Side-chain swaps in a nanobody modelled against an ArpU family regulator

The target was an ArpU family transcriptional regulator from Weissella, or possibly one domain of it. The site was a largely helical surface that mixed hydrophobic, polar and charged side chains.

Target sequence: MVLLDTDKRVLNRRATIANVREFFEKEWPTIRAQARVSWAGTKSPVISGMPRASMVGNANDDKFSAHAQATKWVDGVIQACQGMTQLHRHFLELRYFKDMEWLDIEALTDYSTRRGEQIINEAFVMFAYGFIDTYDFRVWR

Starting nanobody sequence: QVQLVETGGGLVQPGGSLRLSCTASGFTFSDRWMTWYRQAPGKQRELVAVIYIDDDRTNYTDSVRGRFTISRDNTKNMVYLQMNSLKPEDTAVYYCNVELSLSWGQGTQVTVSS

Computed backbone of the complex, before any changes:
């Protein structure tokens, strides 16, 4: 690694991958659902009944703020994915955007599940570096 | 914003053919791979075919391999699905999609029935 002003840090690859994996498995489905609901927000408030901070005259602004935040995360995810190779984007899309099971991914791509998981781990590291303007998943030794 | 419009569906007898078209806008078409999906009543949406950006490589799910052909025209921002030797189990709403998009068009209905 050359040409970085603060090139003293060593990435904890395993911990970084674990953070990104947890995000795609636990948070990403909710985030993308919230981003989709908000274009329909002219009719449909969130039905879960979860408490929201609201002020007189700001209820619609609070809903749009939650949608705007989710949209920001979605845009960040897509931009981070566009910075990786086509192969890495393809596997990340099939698994986490289209929710395909590994058996179907093997049939479509002719890659084994083991190789596909390695590609996704590589993609997760690239994602962590490309996503820092939204959230920093990187863990340093 | 990504916009996708599917056309070309219809009613056809078993063994017949249809050509689906998809018009894409709101993104740089030539540097994105494109896909076709289908959804039969009461079933989950499934991938049918993919066409990549480099050298126009394609792939297909096993149930359509050899019968369906995906193609693209980057000058018209169009992707196509040529469907031959159609079977009743091909009956579904067909959707095109672009890499990393979370948005879907309305799709086009294909019905294979005698």
């Amino acid at each position: 690694m050359v040409l970085l002003d603060t090139d003293k840090r060593v990435l904890n690859r395993r911990a970084t991958i674990a953070n990104v994996r947890e995000f795609f498995e636990k948070e990403w489905p909710t985030i993308r659902a919230q981003a989709r609901v908000s274009w329909a927000g002219t009719k449909s408030p969130v039905i879960s009944g979860m408490p929201r901070a609201s002020m007189v005259g700001n209820a619609n602004d609070d809903k749009f703020s939650a949608h705007a935040q989710a949209t920001k995360w979605v845009d960040g995810v897509i931009q981070a994915c566009q910075g990786m190779t086509q192969l890495h984007r393809h596997f990340l899309e099939l698994r986490y955007f289209k929710d395909m099971e590994w058996l179907d991914i093997e049939a479509l791509t002719d890659y084994s599940t083991r190789r596909g998981e390695q590609i996704i781990n590589e993609a997760f590291v690239m994602f962590a570096y490309g996503f820092i303007d939204t959230y920093d998943f990187r863990v340093w030794r | 914003q990504v916009q996708l419009v599917e056309t070309g569906g219809g009613l056809v007898q078993p063994g017949g053919s249809l050509r689906l078209s998809c018009t894409a806008s709101g993104f740089t078409f030539s540097d994105r791979w494109m896909t076709w999906y289908r959804q039969a009543p009461g079933k989950q949406r499934e991938l049918v075919a993919v066409i990549y950006i480099d050298d126009d490589r394609t792939n297909y799910t096993d149930s359509v391999r050899g019968r369906f052909t995906i193609s693209r025209d980057n000058t018209k921002n169009m992707v196509y699905l040529q469907m031959n030797s159609l079977k009743p189990e091909d009956t579904a709403v067909y959707y095109c999609n672009v890499e990393l998009s979370l948005s879907w068009g309305q799709g086009t209905q294909v019905t294979v029935s005698s």

Residues were numbered sequentially along each chain, without an antibody numbering scheme. Each trial altered the best nanobody so far, called the reference, and was compared with it. All structures and outcomes were model predictions, untested by experiment.

1. Isoleucine 53, a CDR2 residue lying against target Gln86, was changed to serine. Introducing this swap was predicted to leave binding about the same, and the reference stood. Ser53 hydrogen-bonded to Gln86, apparently trading one contact for another of similar worth.

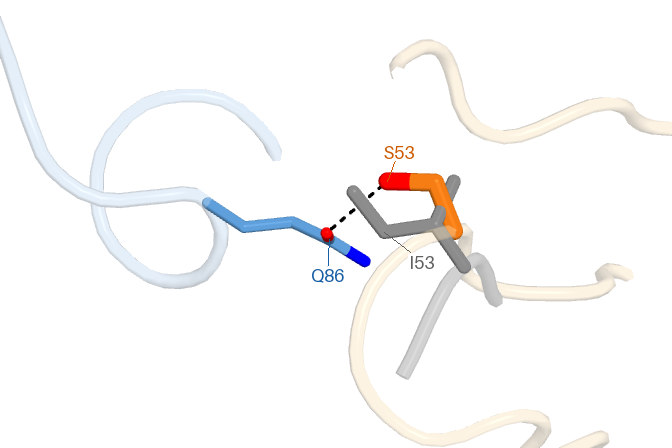
Isoleucine 53 to serine beside target Gln86, with the old side chain gray, the new one orange and target residues blue. In every panel, a dashed line is a polar contact in that particular model; the description keeps to bonds found in a majority of the models.

2. Three swaps were combined: arginine 32 to glutamine, asparagine 59 to phenylalanine and leucine 100 to phenylalanine. In CDR1, Arg32 had grazed target Gln82. In CDR2, Asn59 had touched target Leu108 and hydrogen-bonded to its backbone. In CDR3, Leu100 had packed against target Cys81, Glu93 and Phe97, its backbone bonding to Glu93. Binding dropped, according to the model. No reliable pose emerged, and no single swap could be blamed.

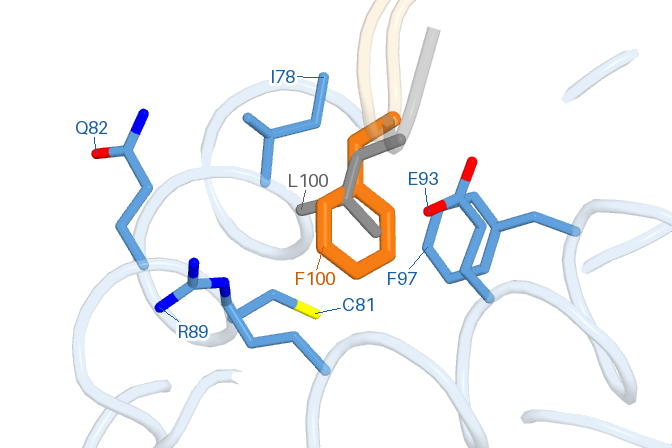
Leucine 100 to phenylalanine among target Ile78, Cys81, Arg89 and Phe97.

3. Leucine 100 to tyrosine altered the same contact with target Cys81, Glu93 and Phe97. The prediction placed the variant below the reference. Its pose was uncertain, leaving open whether the ring's bulk or its hydroxyl was at fault.

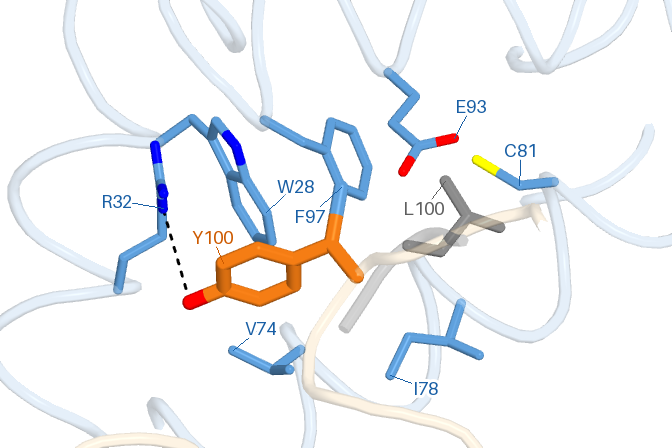
Leucine 100 to tyrosine near target Trp28, Ile78, Cys81 and Phe97.

4. Leucine 100 to arginine put a positive charge where leucine had met those three residues. The swap weakened predicted binding. Although the model settled on no pose, a charge plausibly suited the greasy surface of target Cys81 and Phe97 poorly, even with Glu93 nearby.

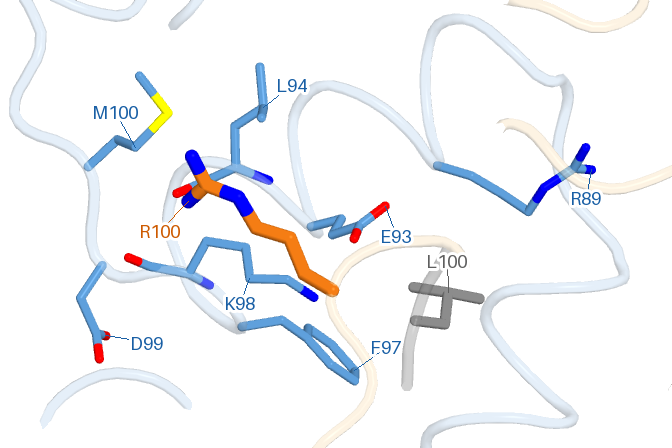
Leucine 100 to arginine, overlaid on the earlier pose, near target Arg89, Glu93 and Phe97.

5. Arginine 32 to glutamine, isoleucine 53 to serine and asparagine 59 to phenylalanine replaced residues touching target Gln82, Gln86 and Leu108, respectively. Introducing them was expected to lower binding. The placement was again unreliable. Because Ser53 alone had been neutral, suspicion fell on the two swaps shared with trial 2, at least in this background.

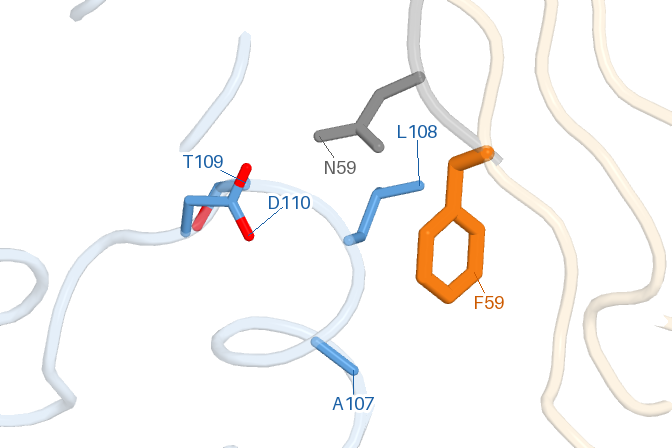
Asparagine 59 to phenylalanine near target Ala107, Leu108 and Thr109.

6. CDR3 received leucine 100 to aspartate, serine 101 to glycine and leucine 102 to lysine. The two leucines had flanked target Phe97, Leu102 also reaching target Trp28 and Arg32, while the Ser101 backbone had bonded to target Lys98. Modelled binding fell, without a dependable pose. Charging two hydrophobic contacts and loosening the loop between them could each have contributed.

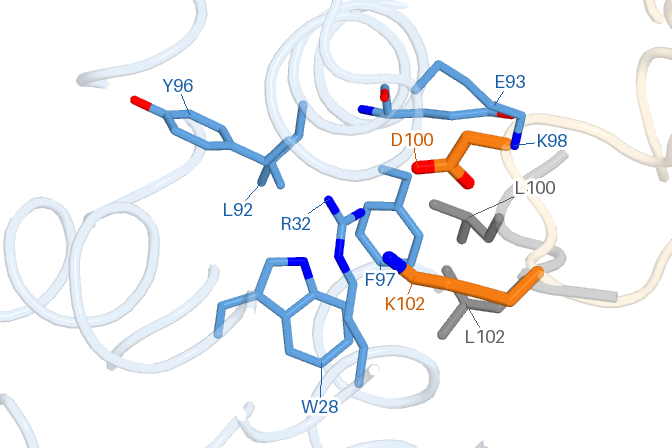
Leucine 100 to aspartate and leucine 102 to lysine, overlaid on the earlier pose, near target Trp28, Arg32, Glu93 and Phe97.

7. Tryptophan 33 to histidine reduced a CDR1 ring that had rested on target Gln86, His90 and Glu93. The prediction placed this variant above the reference, which it replaced. His33 still packed against His90 and now hydrogen-bonded to both His90 and Glu93, while nanobody Val50 reached target Leu108. A smaller side chain seemed to fit this polar patch better.

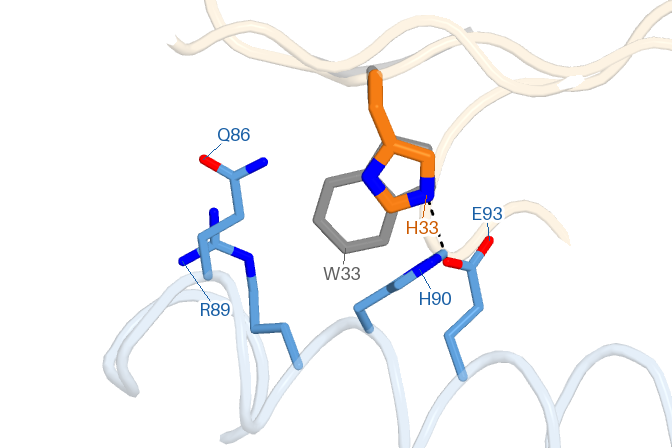
Tryptophan 33 to histidine beside target Gln86, Arg89, His90 and Glu93.

8. Arginine 32 to glutamine and leucine 100 to phenylalanine were made together. Arg32 had only brushed target Gln82, whereas Leu100 lay against target Cys81, Arg89, Glu93 and Phe97. The pair strengthened predicted binding and was carried forward. Gln32 made no lasting contact, but Phe100 extended to target Ile78 and Gln82 while leaving Glu93. Fuller hydrophobic packing was a plausible reason, though neither swap was isolated. Both had appeared in trial 2, there alongside Trp33 and Phe59, so context evidently mattered.

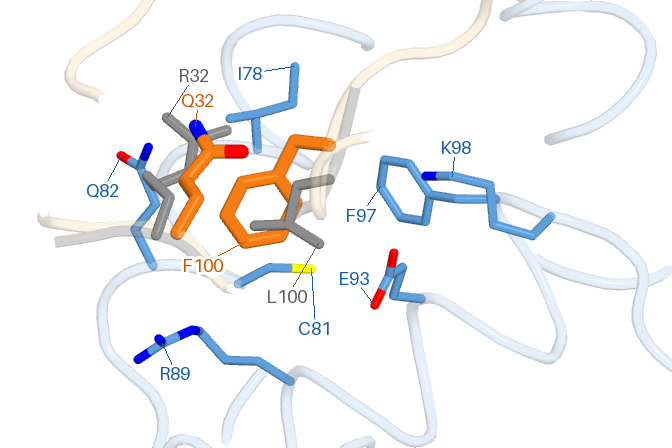
Leucine 100 to phenylalanine and arginine 32 to glutamine, with target Ile78, Cys81, Gln82 and Phe97.

9. The swaps were isoleucine 53 to aspartate, phenylalanine 100 to leucine and leucine 102 to phenylalanine. Ile53 had contacted target Gln86, Phe100 had occupied the patch around target Cys81, and Leu102 had lain among target Trp28, Arg32, Arg36, Val74 and Phe97. Introducing them was predicted to lower binding sharply. No convincing pose remained. Moving the ring along CDR3 may have spoiled the fit, but the new charge could also have been responsible.

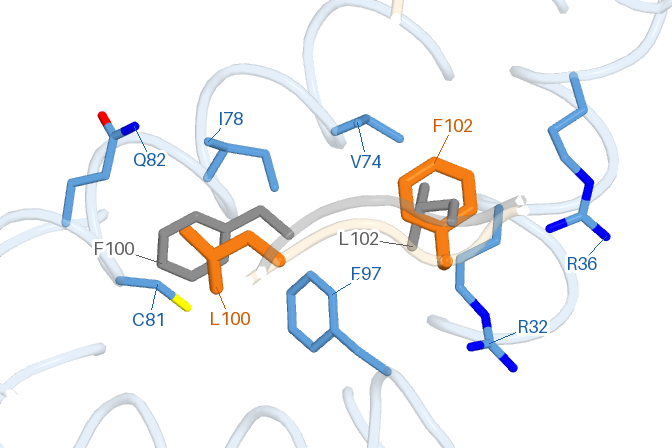
Phenylalanine 100 to leucine and leucine 102 to phenylalanine near target Arg36, Val74, Ile78 and Phe97.

10. CDR2 received isoleucine 53 to valine, aspartate 56 to glycine and arginine 57 to asparagine. Ile53 had packed on target Gln86 and bonded to it through the backbone, Arg57 had skimmed it, and Asp56 had lacked a regular partner. Binding rose in the model, and the variant became the reference. Val53 kept the backbone bond, neither Gly56 nor Asn57 held a steady contact, and nanobody Phe100 gained packing on target Glu93. These contacts did not clearly explain the gain.

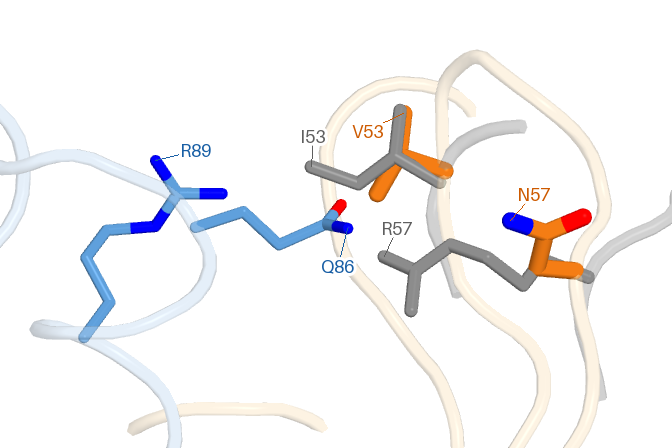
Isoleucine 53 to valine and arginine 57 to asparagine near target Gln86 and Arg89.

11. Histidine 33 to isoleucine, valine 53 to serine and asparagine 59 to phenylalanine were combined. His33 had packed on target His90 and bonded to Glu93, Val53 had made a backbone bond to target Gln86, and Asn59 had bonded to the target Leu108 backbone. The prediction ranked this variant above the reference, and it was adopted. In a shifted pose, Ile33 packed on Gln86 and His90, Ser53 added a side-chain bond to Gln86, and Phe59 lay across target His90, Leu108 and Thr109. The nanobody's Asp31 backbone also bonded to target Gln86 and Arg89. The shift may have accommodated Phe59, which had featured in two earlier losses, but the credit could not be divided.

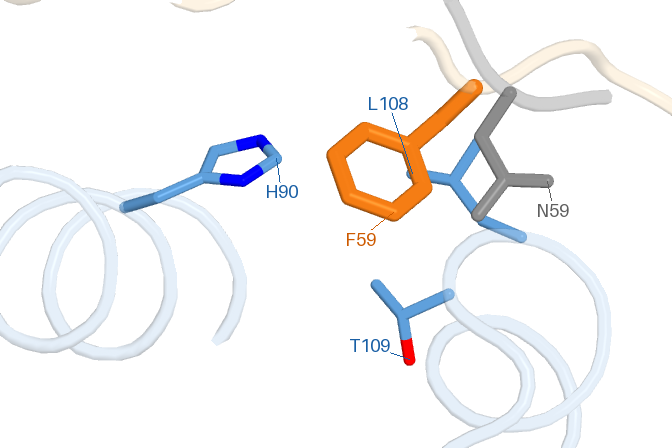
Asparagine 59 to phenylalanine against target His90, Leu108 and Thr109.

12. Tyrosine 52 to histidine accompanied glutamate 99 to isoleucine. In CDR2, Tyr52 had covered target Gln86, Leu87 and His90, hydrogen-bonding to His90. In CDR3, Glu99 had formed a salt bridge with target Arg89, despite lying near the like-charged Glu93. The pair greatly weakened predicted binding and left the pose unresolved. Losing the tyrosine's coverage, the salt bridge or both was the likely cause.

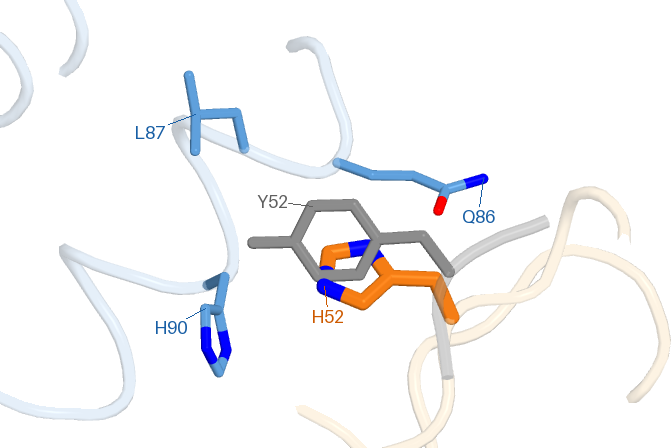
Tyrosine 52 to histidine beside target Gln86, Leu87 and His90.

13. The swaps were valine 50 to isoleucine, tyrosine 52 to lysine and serine 101 to lysine. Val50 and Tyr52 had both packed on target His90, and Ser101 had scarcely reached target Trp39. Introducing them was expected to lower binding severely. The nanobody shifted, Ile50 meeting target Met100 and Leu108, Lys52 meeting Leu108, and Lys101 grazing target Gln82. Nanobody Asp31 and Ile33 lost contact with Gln86, suggesting that the grip around Gln86 and His90 had been valuable.

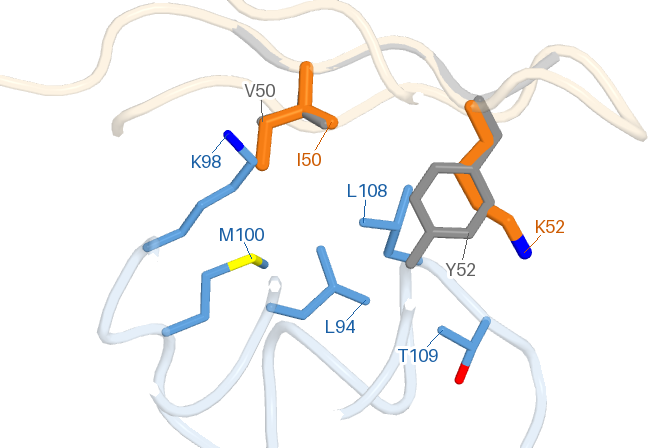
Tyrosine 52 to lysine and valine 50 to isoleucine, with the old binder overlaid on the new pose, near target Leu94, Met100 and Leu108.

14. Glutamate 99 to leucine removed the charge that had paired with target Arg89 and sat close to target Glu93. Computed binding dropped. Leu99 packed on target Arg89, His90 and Glu93, but the salt bridge was gone, as were backbone bonds from nanobody Asp31 to Arg89 and from Phe100 to Glu93. The attraction had apparently outweighed the nearby repulsion.

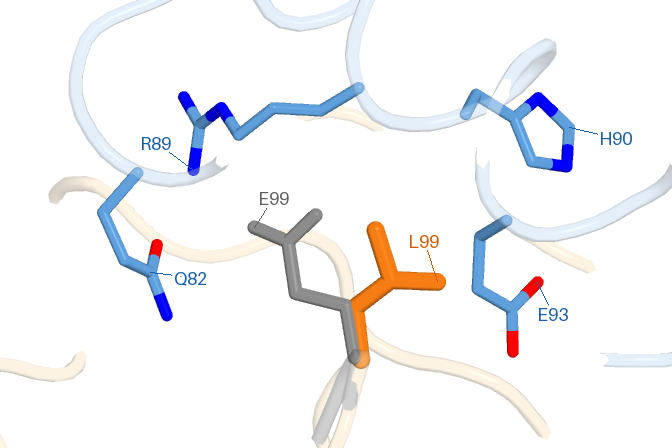
Glutamate 99 to leucine among target Arg89, His90 and Glu93.

15. Serine 101 to lysine changed a residue only marginally in touch with target Trp39. The prediction placed it far below the reference. Lys101 found no stable partner, while nanobody Phe100 lost its backbone bond to Trp39, and Leu102 and Arg45 lost contact with target Val37 and Gly41, respectively. The lysine may have disturbed how CDR3 lay against this target loop, and it could also have contributed to the loss in trial 13.

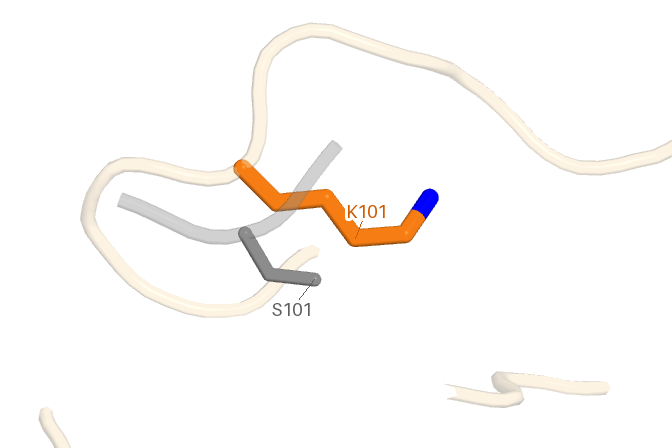
Serine 101 to lysine, with no target residue close enough to be drawn.

The best design came from trial 11 and retained Gln32, Ile33, Ser53, Gly56, Asn57, Phe59 and Phe100 as its changes. It was predicted to bind far better than the starting nanobody, with a confidently modelled interface.

Final nanobody sequence: QVQLVETGGGLVQPGGSLRLSCTASGFTFSDQIMTWYRQAPGKQRELVAVIYSDDGNTFYTDSVRGRFTISRDNTKNMVYLQMNSLKPEDTAVYYCNVEFSLSWGQGTQVTVSS

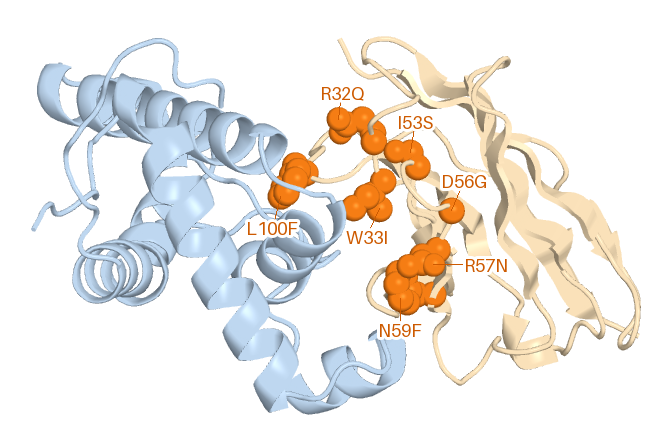
The final complex, with the target pale blue, the nanobody pale orange and side chains that differ from the start as orange spheres.

The predictions favored a nanobody that gripped target Gln86 and His90 with a side chain smaller than tryptophan at position 33, tyrosine at 52 and a small residue such as serine at 53. They favored an acid at 99 facing target Arg89, and hydrophobic residues in CDR3, with Phe100 against target Ile78, Cys81 and Phe97, and Leu102 against target Val37 and Trp39. Phe59 covered target Leu108 and Thr109, while framework Tyr37 bonded to target Lys98. The phenylalanines at 59 and 100 appeared in improved designs only after Trp33 had been replaced, and always with other swaps. The predictions disfavored a charge at 100, lysine at 101 and a hydrophobic replacement for Glu99, as well as both combinations that removed Tyr52.